The target was cobalt-factor II C(20)-methyltransferase from Archaeoglobi.

Target sequence: MLYGVGLGPGDRKLITLKAVEIIKAVDEVIVPGTIAYNLIKNIREPRVVEFPMGKSEKVAKGLAAELVERGDEDIAFCCLGDPVFYSTFHHVVDELLRIKPDAEVEVIPGVSSISCALAKAKLFVSSSAFITTQGFHEIDTAIVLKAKRPKEIEEKLKEMGFSKFVLVEKMFMDGEKIYEEIPERASYFSVLIARRQP

Starting minibinder sequence: MSDEAFDELWEEFRSIAKTVDLPDGGALKVAILRYLSPSDGDEVELTVVMPAPRSEEDEAINKKALRQGVDIHLKLHDVLKSRN

Modelled complex:
């Protein structure tokens, strides 16, 4: 299994208990650079696989081929922040699934730099947020919390070019459910995730 | 939102945004923006997190990206307001 493990923003006190558990349990730990290396070397010695700017896809292809050859081994790719936000991890996943579509992948969340930046600025999200990265990229993801009538939201987002939808209802609660076909109604404890290819 | 209103919002963002340094040597600009929805006159709020620009080219890119975010936000505001 390939684990994407978020290490948080670079403070050892912000590494999650789950991240430490996975790091100790897998067959090998891989990190993309020296900041991540230094953060976890005292927990377990990682292998550094660098992702130079502009070459992330090439490095990811090589790593994905290695993972296929290693078969049933458990590998943790540990990155700063959270693997779901602007990390090299998604390139590794894309290449791995292209070669081996049945490959198992799990993400262990971490404290994102986004959350840390807002905390340092003492700014609190109470409505909507817009988040972007270096270079121009059309918005590819919309996340709507408390999506009680998610079908109506889906219809509007389709008008804006969004085409792939997932609803997570009651996450970490009794009755947790993930929908790929969006229902007319959902509970208050819902998150609708919409994707589009720019 | 009109181009004139958006240009004012962009200059407000540049004026009020806080800079947060990152461990890798980069930085983020963060702010809360407030503006009126043209469809109903409601005040809406948008939290913005984007990279600190390194050049005028980066600033132009950031401005264009923020315009897209504002447009999507206003379209979703119209849909979501009818639920409350």
């Amino acid at each position: 299994m390939l684990y994407g493990v978020g290490l948080g923003p670079g403070d050892r006190k912000l590494i999650t208990l789950k991240a430490v558990e996975i790091i100790k349990a897998v067959d090998e730990v891989i990190v993309p650079g020296t900041i991540a290396y230094n953060l976890i070397k005292n927990i377990r010695e990682p292998r550094v696989v660098e992702f130079p700017m502009g070459k992330s896809e090439k490095v990811a292809k090589g790593l994905a081929a290695e993972l296929v050859e290693r078969g049933d081994e458990d590998i943790a790719f540990c990155c700063l922040g959270d693997p779901v936000f602007y990390s090299t991890f998604h390139h590794v996943v894309d290449e791995l699934l292209r070669i081996k579509p049945d490959a198992e992948v799990e993400v262990i969340p971490g404290v994102s730099s986004i959350s840390c930046a807002l905390a340092k600025a003492k700014l609190f999200v109470s409505s909507s947020a817009f988040i972007t990265t270096q270079g121009f990229h059309e918005i590819d993801t919309a996340i709507v919390l408390k999506a009680k009538r998610p079908k109506e939201i889906e219809e509007k987002l389709k008008e804006m070019g969004f085409s792939k939808f997932v609803l997570v209802e009651k996450m970490f609660m009794d009755g947790e459910k993930i929908y790929e076909e969006i229902p007319e109604r959902a509970s208050y404890f819902s998150v609708l995730i919409a994707r589009r290819q720019p | 939102m009109s181009d004139e209103a958006f240009d004012e919002l962009w200059e407000e963002f540049r004026s009020i945004a806080k800079t947060v340094d990152l461990p890798d040597g980069g930085a983020l600009k963060v702010a809360i923006l407030r503006y009126l929805s043209p469809s109903d006159g409601d005040e809406v709020e948008l939290t913005v997190v984007m990279p600190a620009p390194r050049s005028e080219e980066d600033e132009a890119i950031n401005k264009k990206a923020l315009r897209q975010g504002v447009d999507i936000h206003l379209k979703l505001h119209d849909v979501l307001k009818s639920r409350n």

All structures here were computed, and every statement about binding is a prediction drawn from a modeled interface, not a measurement.

I61→V, in the binder's second helix, left predicted binding about the same. Isoleucine had rested against target G135 and F136, whereas the shorter valine only grazed F136, and binder K64 lost its contact with that ring. These loop contacts seemed to count for little, and the starting design remained the incumbent.

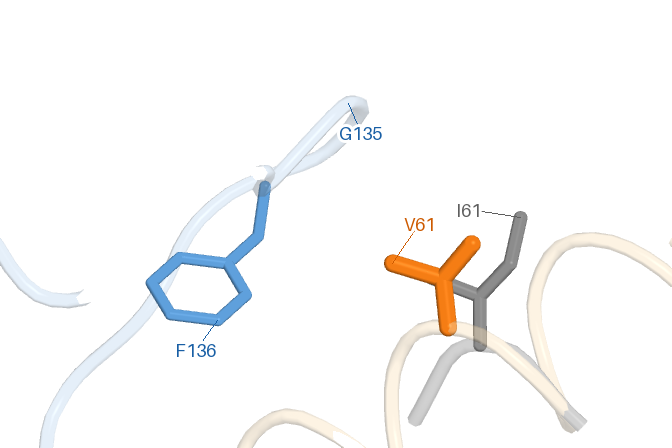
I61→V beside target G135 and F136, with the old side chain in gray, the new one in orange and target residues in blue. Each close-up shows one of several predicted models, with close polar atoms joined by dashes; a bond that most other predictions lack is treated as absent in the text.

V49→R, in the binder's third strand, ranked far worse. Valine had packed against target L118 and I131 while its backbone hydrogen-bonded to those of F130 and T132. The variant could not be placed reliably on the target, but a long, charged side chain was probably a poor match for this nonpolar site.

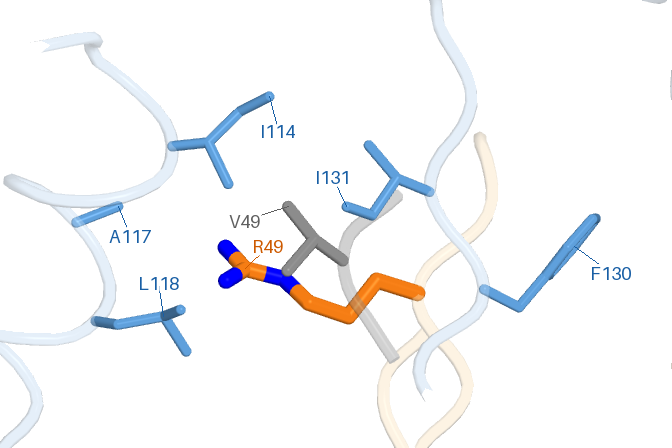
V49→R with target I114, A117, L118, F130 and I131.

T47→D, on the same strand, was predicted to weaken binding. Threonine had touched target V125 and A129 and paired its backbone with S128 and F130. No trustworthy model of the complex emerged for aspartate, which is costly to bury and favors strands less than threonine does; either property may have mattered.

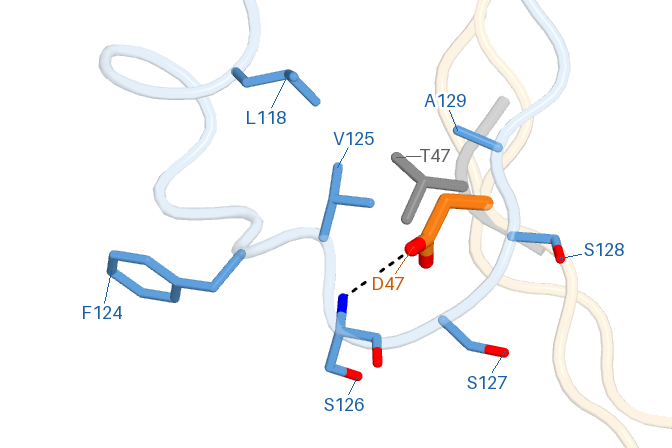
T47→D with target L118 and the stretch from F124 to A129.

V20→I, in the binder's first strand, ranked level with the incumbent. Isoleucine kept valine's contacts with target A117 and K120 and also reached A121. The target helix apparently had room for the added methyl group without rewarding it.

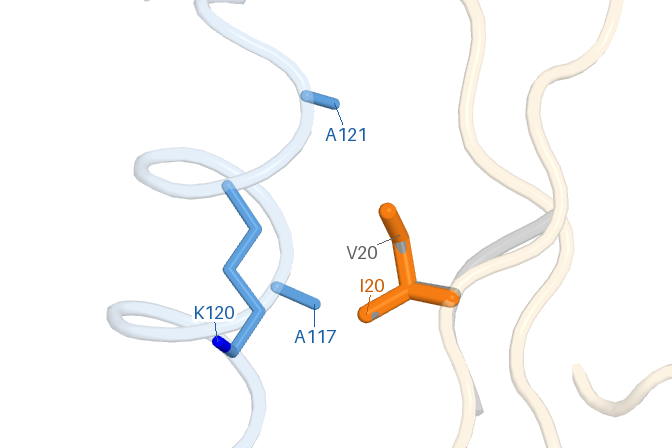
V20→I next to target A117, K120 and A121.

With E45→Y, in the binder's third strand, predicted binding was essentially unchanged. Tyrosine gave up glutamate's hydrogen bond to target S126 but kept the backbone hydrogen bond to S127. The bond to S126 therefore looked dispensable, and the starting design stayed in place.

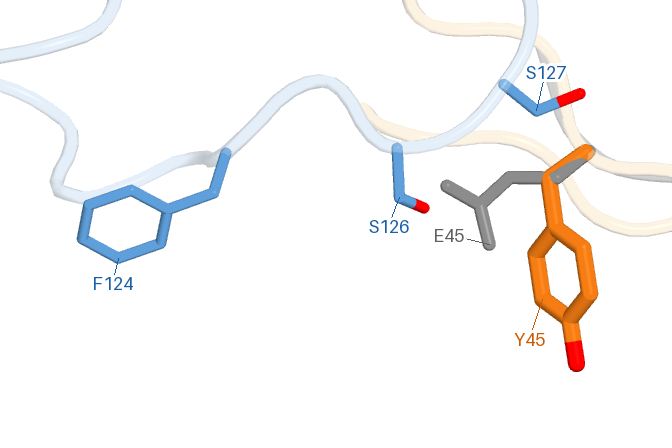
E45→Y near target F124, S126 and S127.

R83→L, at the end of the binder's second helix, made predicted binding far stronger. Arginine had only brushed target R149, a residue of like charge. Leucine packed against target E152 and I153 and made a backbone hydrogen bond to R149. Added nonpolar contact and relief of repulsion plausibly outweighed the contacts lost at binder E45, I61 and K64. This variant became the incumbent.

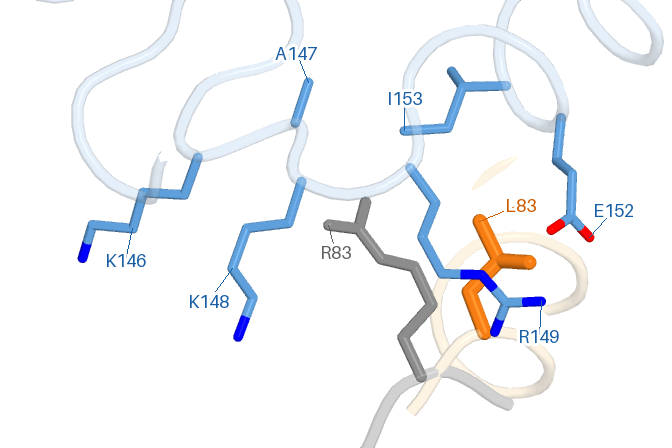
R83→L with target K146 to R149, E152 and I153.

I72→M, also in the second helix, ranked better. In the incumbent, isoleucine touched only target I139, while methionine reached M160 and F162 as well. Its longer, flexible side chain seemed to fill this hydrophobic patch more completely, although binder H73 stopped packing against target S128. The edit was carried forward, making R83→L + I72→M the incumbent.

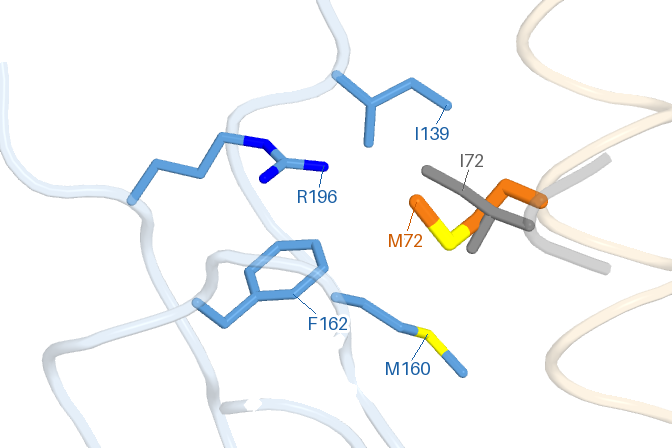
I72→M among target I139, M160, F162 and R196.

I32→K, in the binder's second strand, made no appreciable difference to predicted binding. Packing against target L123 gave way to a hydrogen bond with the backbone of target F124. One interaction may have offset the other, and the incumbent kept its isoleucine.

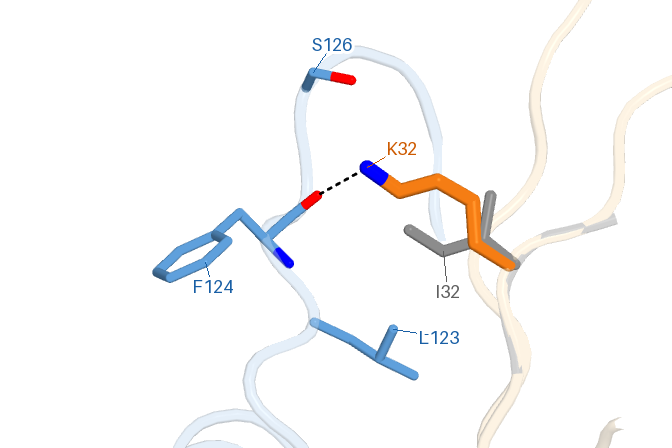
I32→K beside target L123, F124 and S126.

For L76→R, in the binder's second helix, predicted binding was much weaker. Leucine had sat against target L157 and M160; arginine left both to touch and hydrogen-bond with S128. Binder M72 also lost target F162. The new polar contact apparently could not make up for the disrupted hydrophobic cluster.

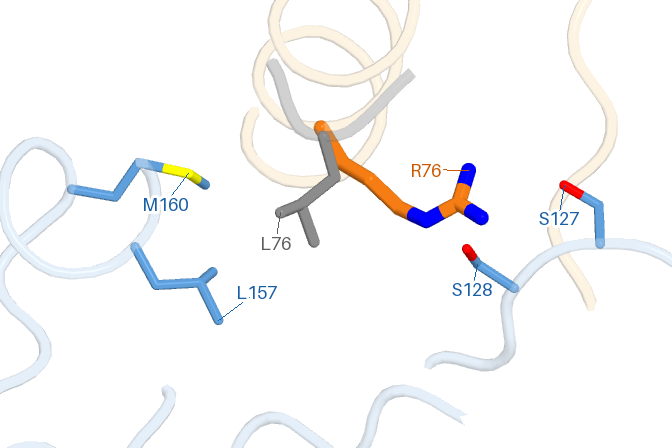
L76→R with target S127, S128, L157 and M160.

A31→I, in the binder's second strand, ranked worse than the incumbent. Both residues made only glancing contact with target L123. Elsewhere, binder A65 lost target F130 while a few contacts of the starting design returned. The contacts did not clearly explain the result.

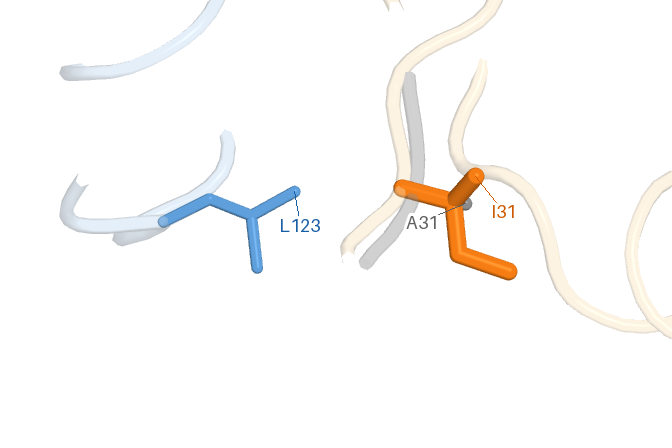
A31→I near target L123.

L46→R, in the binder's third strand, was predicted to weaken binding greatly. Arginine still lay against target A129 and F130, but replaced leucine's packing on S128 with a hydrogen bond. Binder A65 and Q68 lost their contacts with target F130 and F136, respectively. A charge beside the F130 ring may have unsettled the packing of the neighboring binder helix.

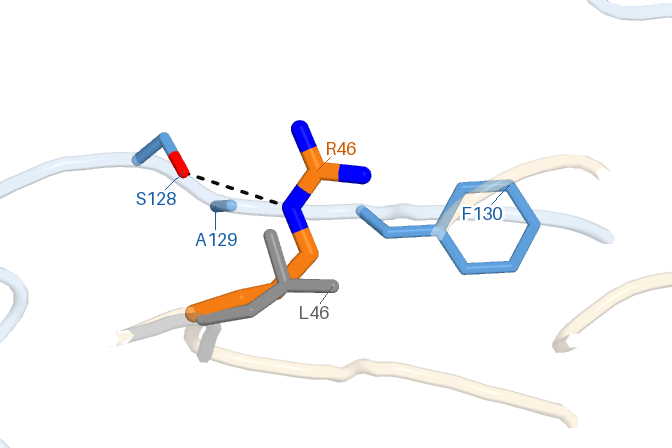
L46→R alongside target S128, A129 and F130.

G69→A, in the binder's second helix, gave weaker predicted binding. Glycine had scarcely touched target F130 and I139, whereas alanine packed against F130, and binder Q68 and H73 gained contacts too. Those gains did not account for the decline. One possibility was that even a methyl group crowded the helix where it passed F130.

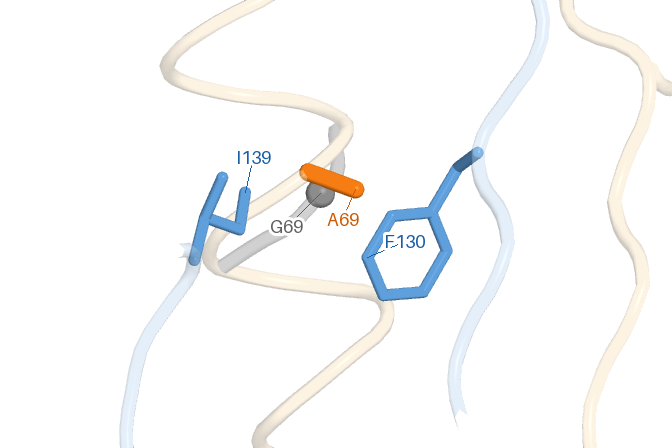
G69→A with target F130 and I139.

L28→I, in the binder's second strand, ranked about the same as the incumbent. Leucine had skimmed target S113 and A117; isoleucine settled against A117, and binder V30 picked up target L118. As at binder position 20, a little more contact with this helix brought no evident benefit, and the edit was not kept.

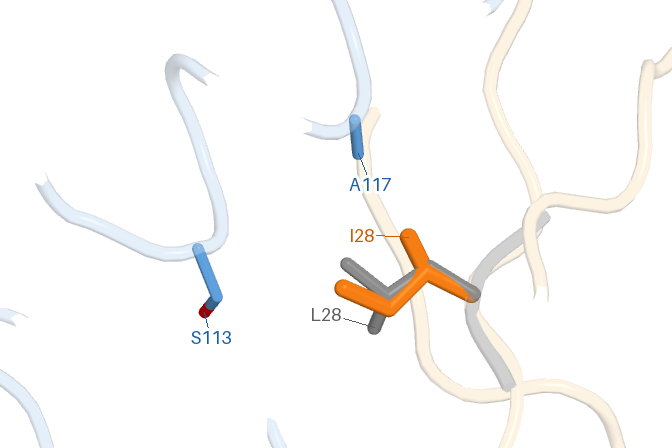
L28→I next to target S113 and A117.

With T47→F, predicted binding was far weaker. The binder's third strand kept its backbone bonds to target S128 and F130, and the ring added F124 to threonine's contacts with V125 and A129. Since no contact was lost, the cause was unclear, though a bulky ring may have strained a site suited to a small residue.

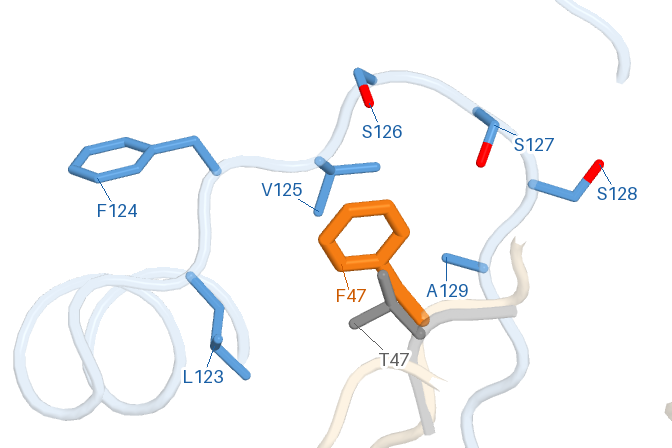
T47→F along target residues L123 to A129.

L76→M, in the binder's second helix, was predicted to strengthen binding. Methionine touched the same target residues as leucine, L157 and M160, so the contacts alone did not explain the gain. Unlike arginine, it kept the site nonpolar, and its flexibility may have allowed a closer fit than leucine's. The incumbent became R83→L + I72→M + L76→M.

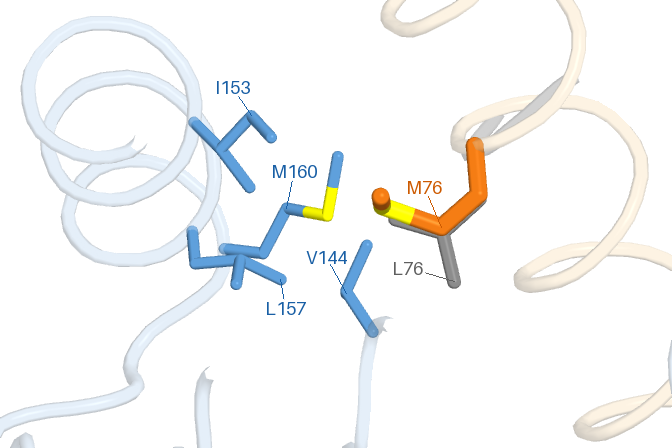
L76→M among target V144, I153, L157 and M160.

V30→H, in the binder's second strand, ranked far worse. Histidine retained valine's contact with target L123 and added A121, but binder K18 lost both its packing and its hydrogen bond to A121, and binder V49 lost target L118. The larger, polar ring appeared to displace its neighbors from a nonpolar surface.

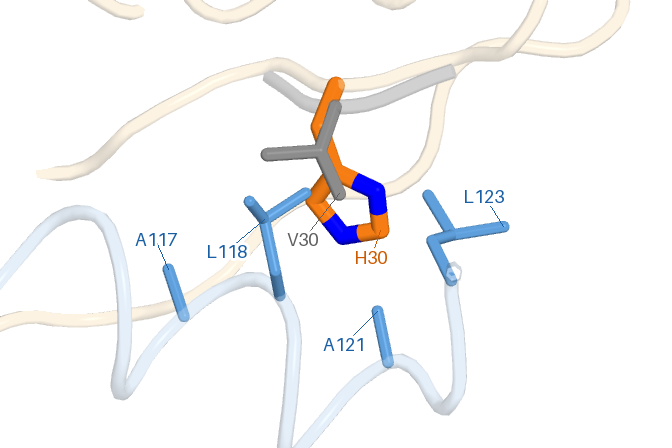
V30→H with target A117, L118, A121 and L123.

T47→W, in the binder's third strand, made predicted binding much weaker. Tryptophan preserved threonine's packing and backbone pairing, spread onto target F124, S126 and S127, and hydrogen-bonded to the F124 backbone, while binder E45 lost its bond to S126. Together with the phenylalanine variant, this suggested that bulk here cost more than the extra contacts returned.

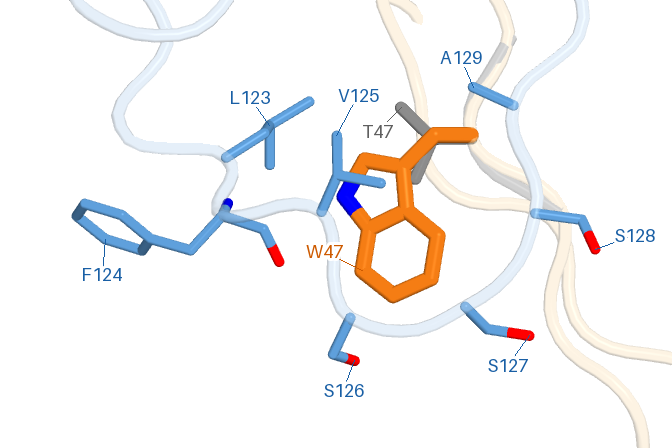
T47→W along target residues L123 to A129.

V49→I, on the same strand, left the ranking about where it was. Isoleucine reproduced valine's packing against target L118 and I131 and its backbone bonds to F130 and T132. The site seemed to accept a slightly larger branched hydrophobe, though it had not accepted arginine. The incumbent kept valine.

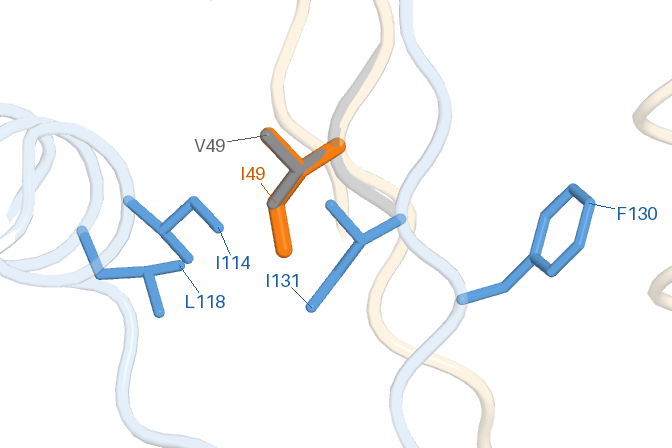
V49→I with target I114, L118, F130 and I131.

The best design overall was R83→L + I72→M + L76→M, with all three edits in the binder's second helix. Its predicted binding was far stronger than that of the starting design, and its interface was modeled with confidence.

Final sequence: MSDEAFDELWEEFRSIAKTVDLPDGGALKVAILRYLSPSDGDEVELTVVMPAPRSEEDEAINKKALRQGVDMHLKMHDVLKSLN

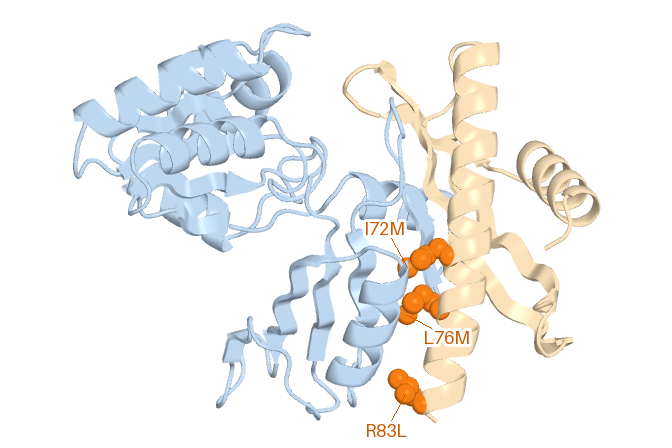
The whole final complex, with the target in pale blue, the binder in pale orange and the side chains from I72→M + L76→M + R83→L as orange spheres.

The predictions favored a binder whose third strand paired with the backbone of target S128, F130 and T132. Along that strand they preferred a small, uncharged threonine at 47, valine or isoleucine at 49 against target L118 and I131, and leucine at 46 beside target F130. A compact valine at binder 30 covered target L123 while letting binder K18 reach target A121.

On the binder's second helix, they favored nonpolar side chains: methionine at 72 for target I139, M160 and F162, methionine at 76 for target L157 and M160, and leucine at 83 for target E152 and I153. Binder positions 20, 28, 32, 45 and 61 each tolerated the one alternative tried. The predictions argued against arginine at binder 46, 49, 76 or 83, aspartate or a large aromatic ring at 47, histidine at 30, and added bulk at A31 or G69, even where the edit brought new contacts.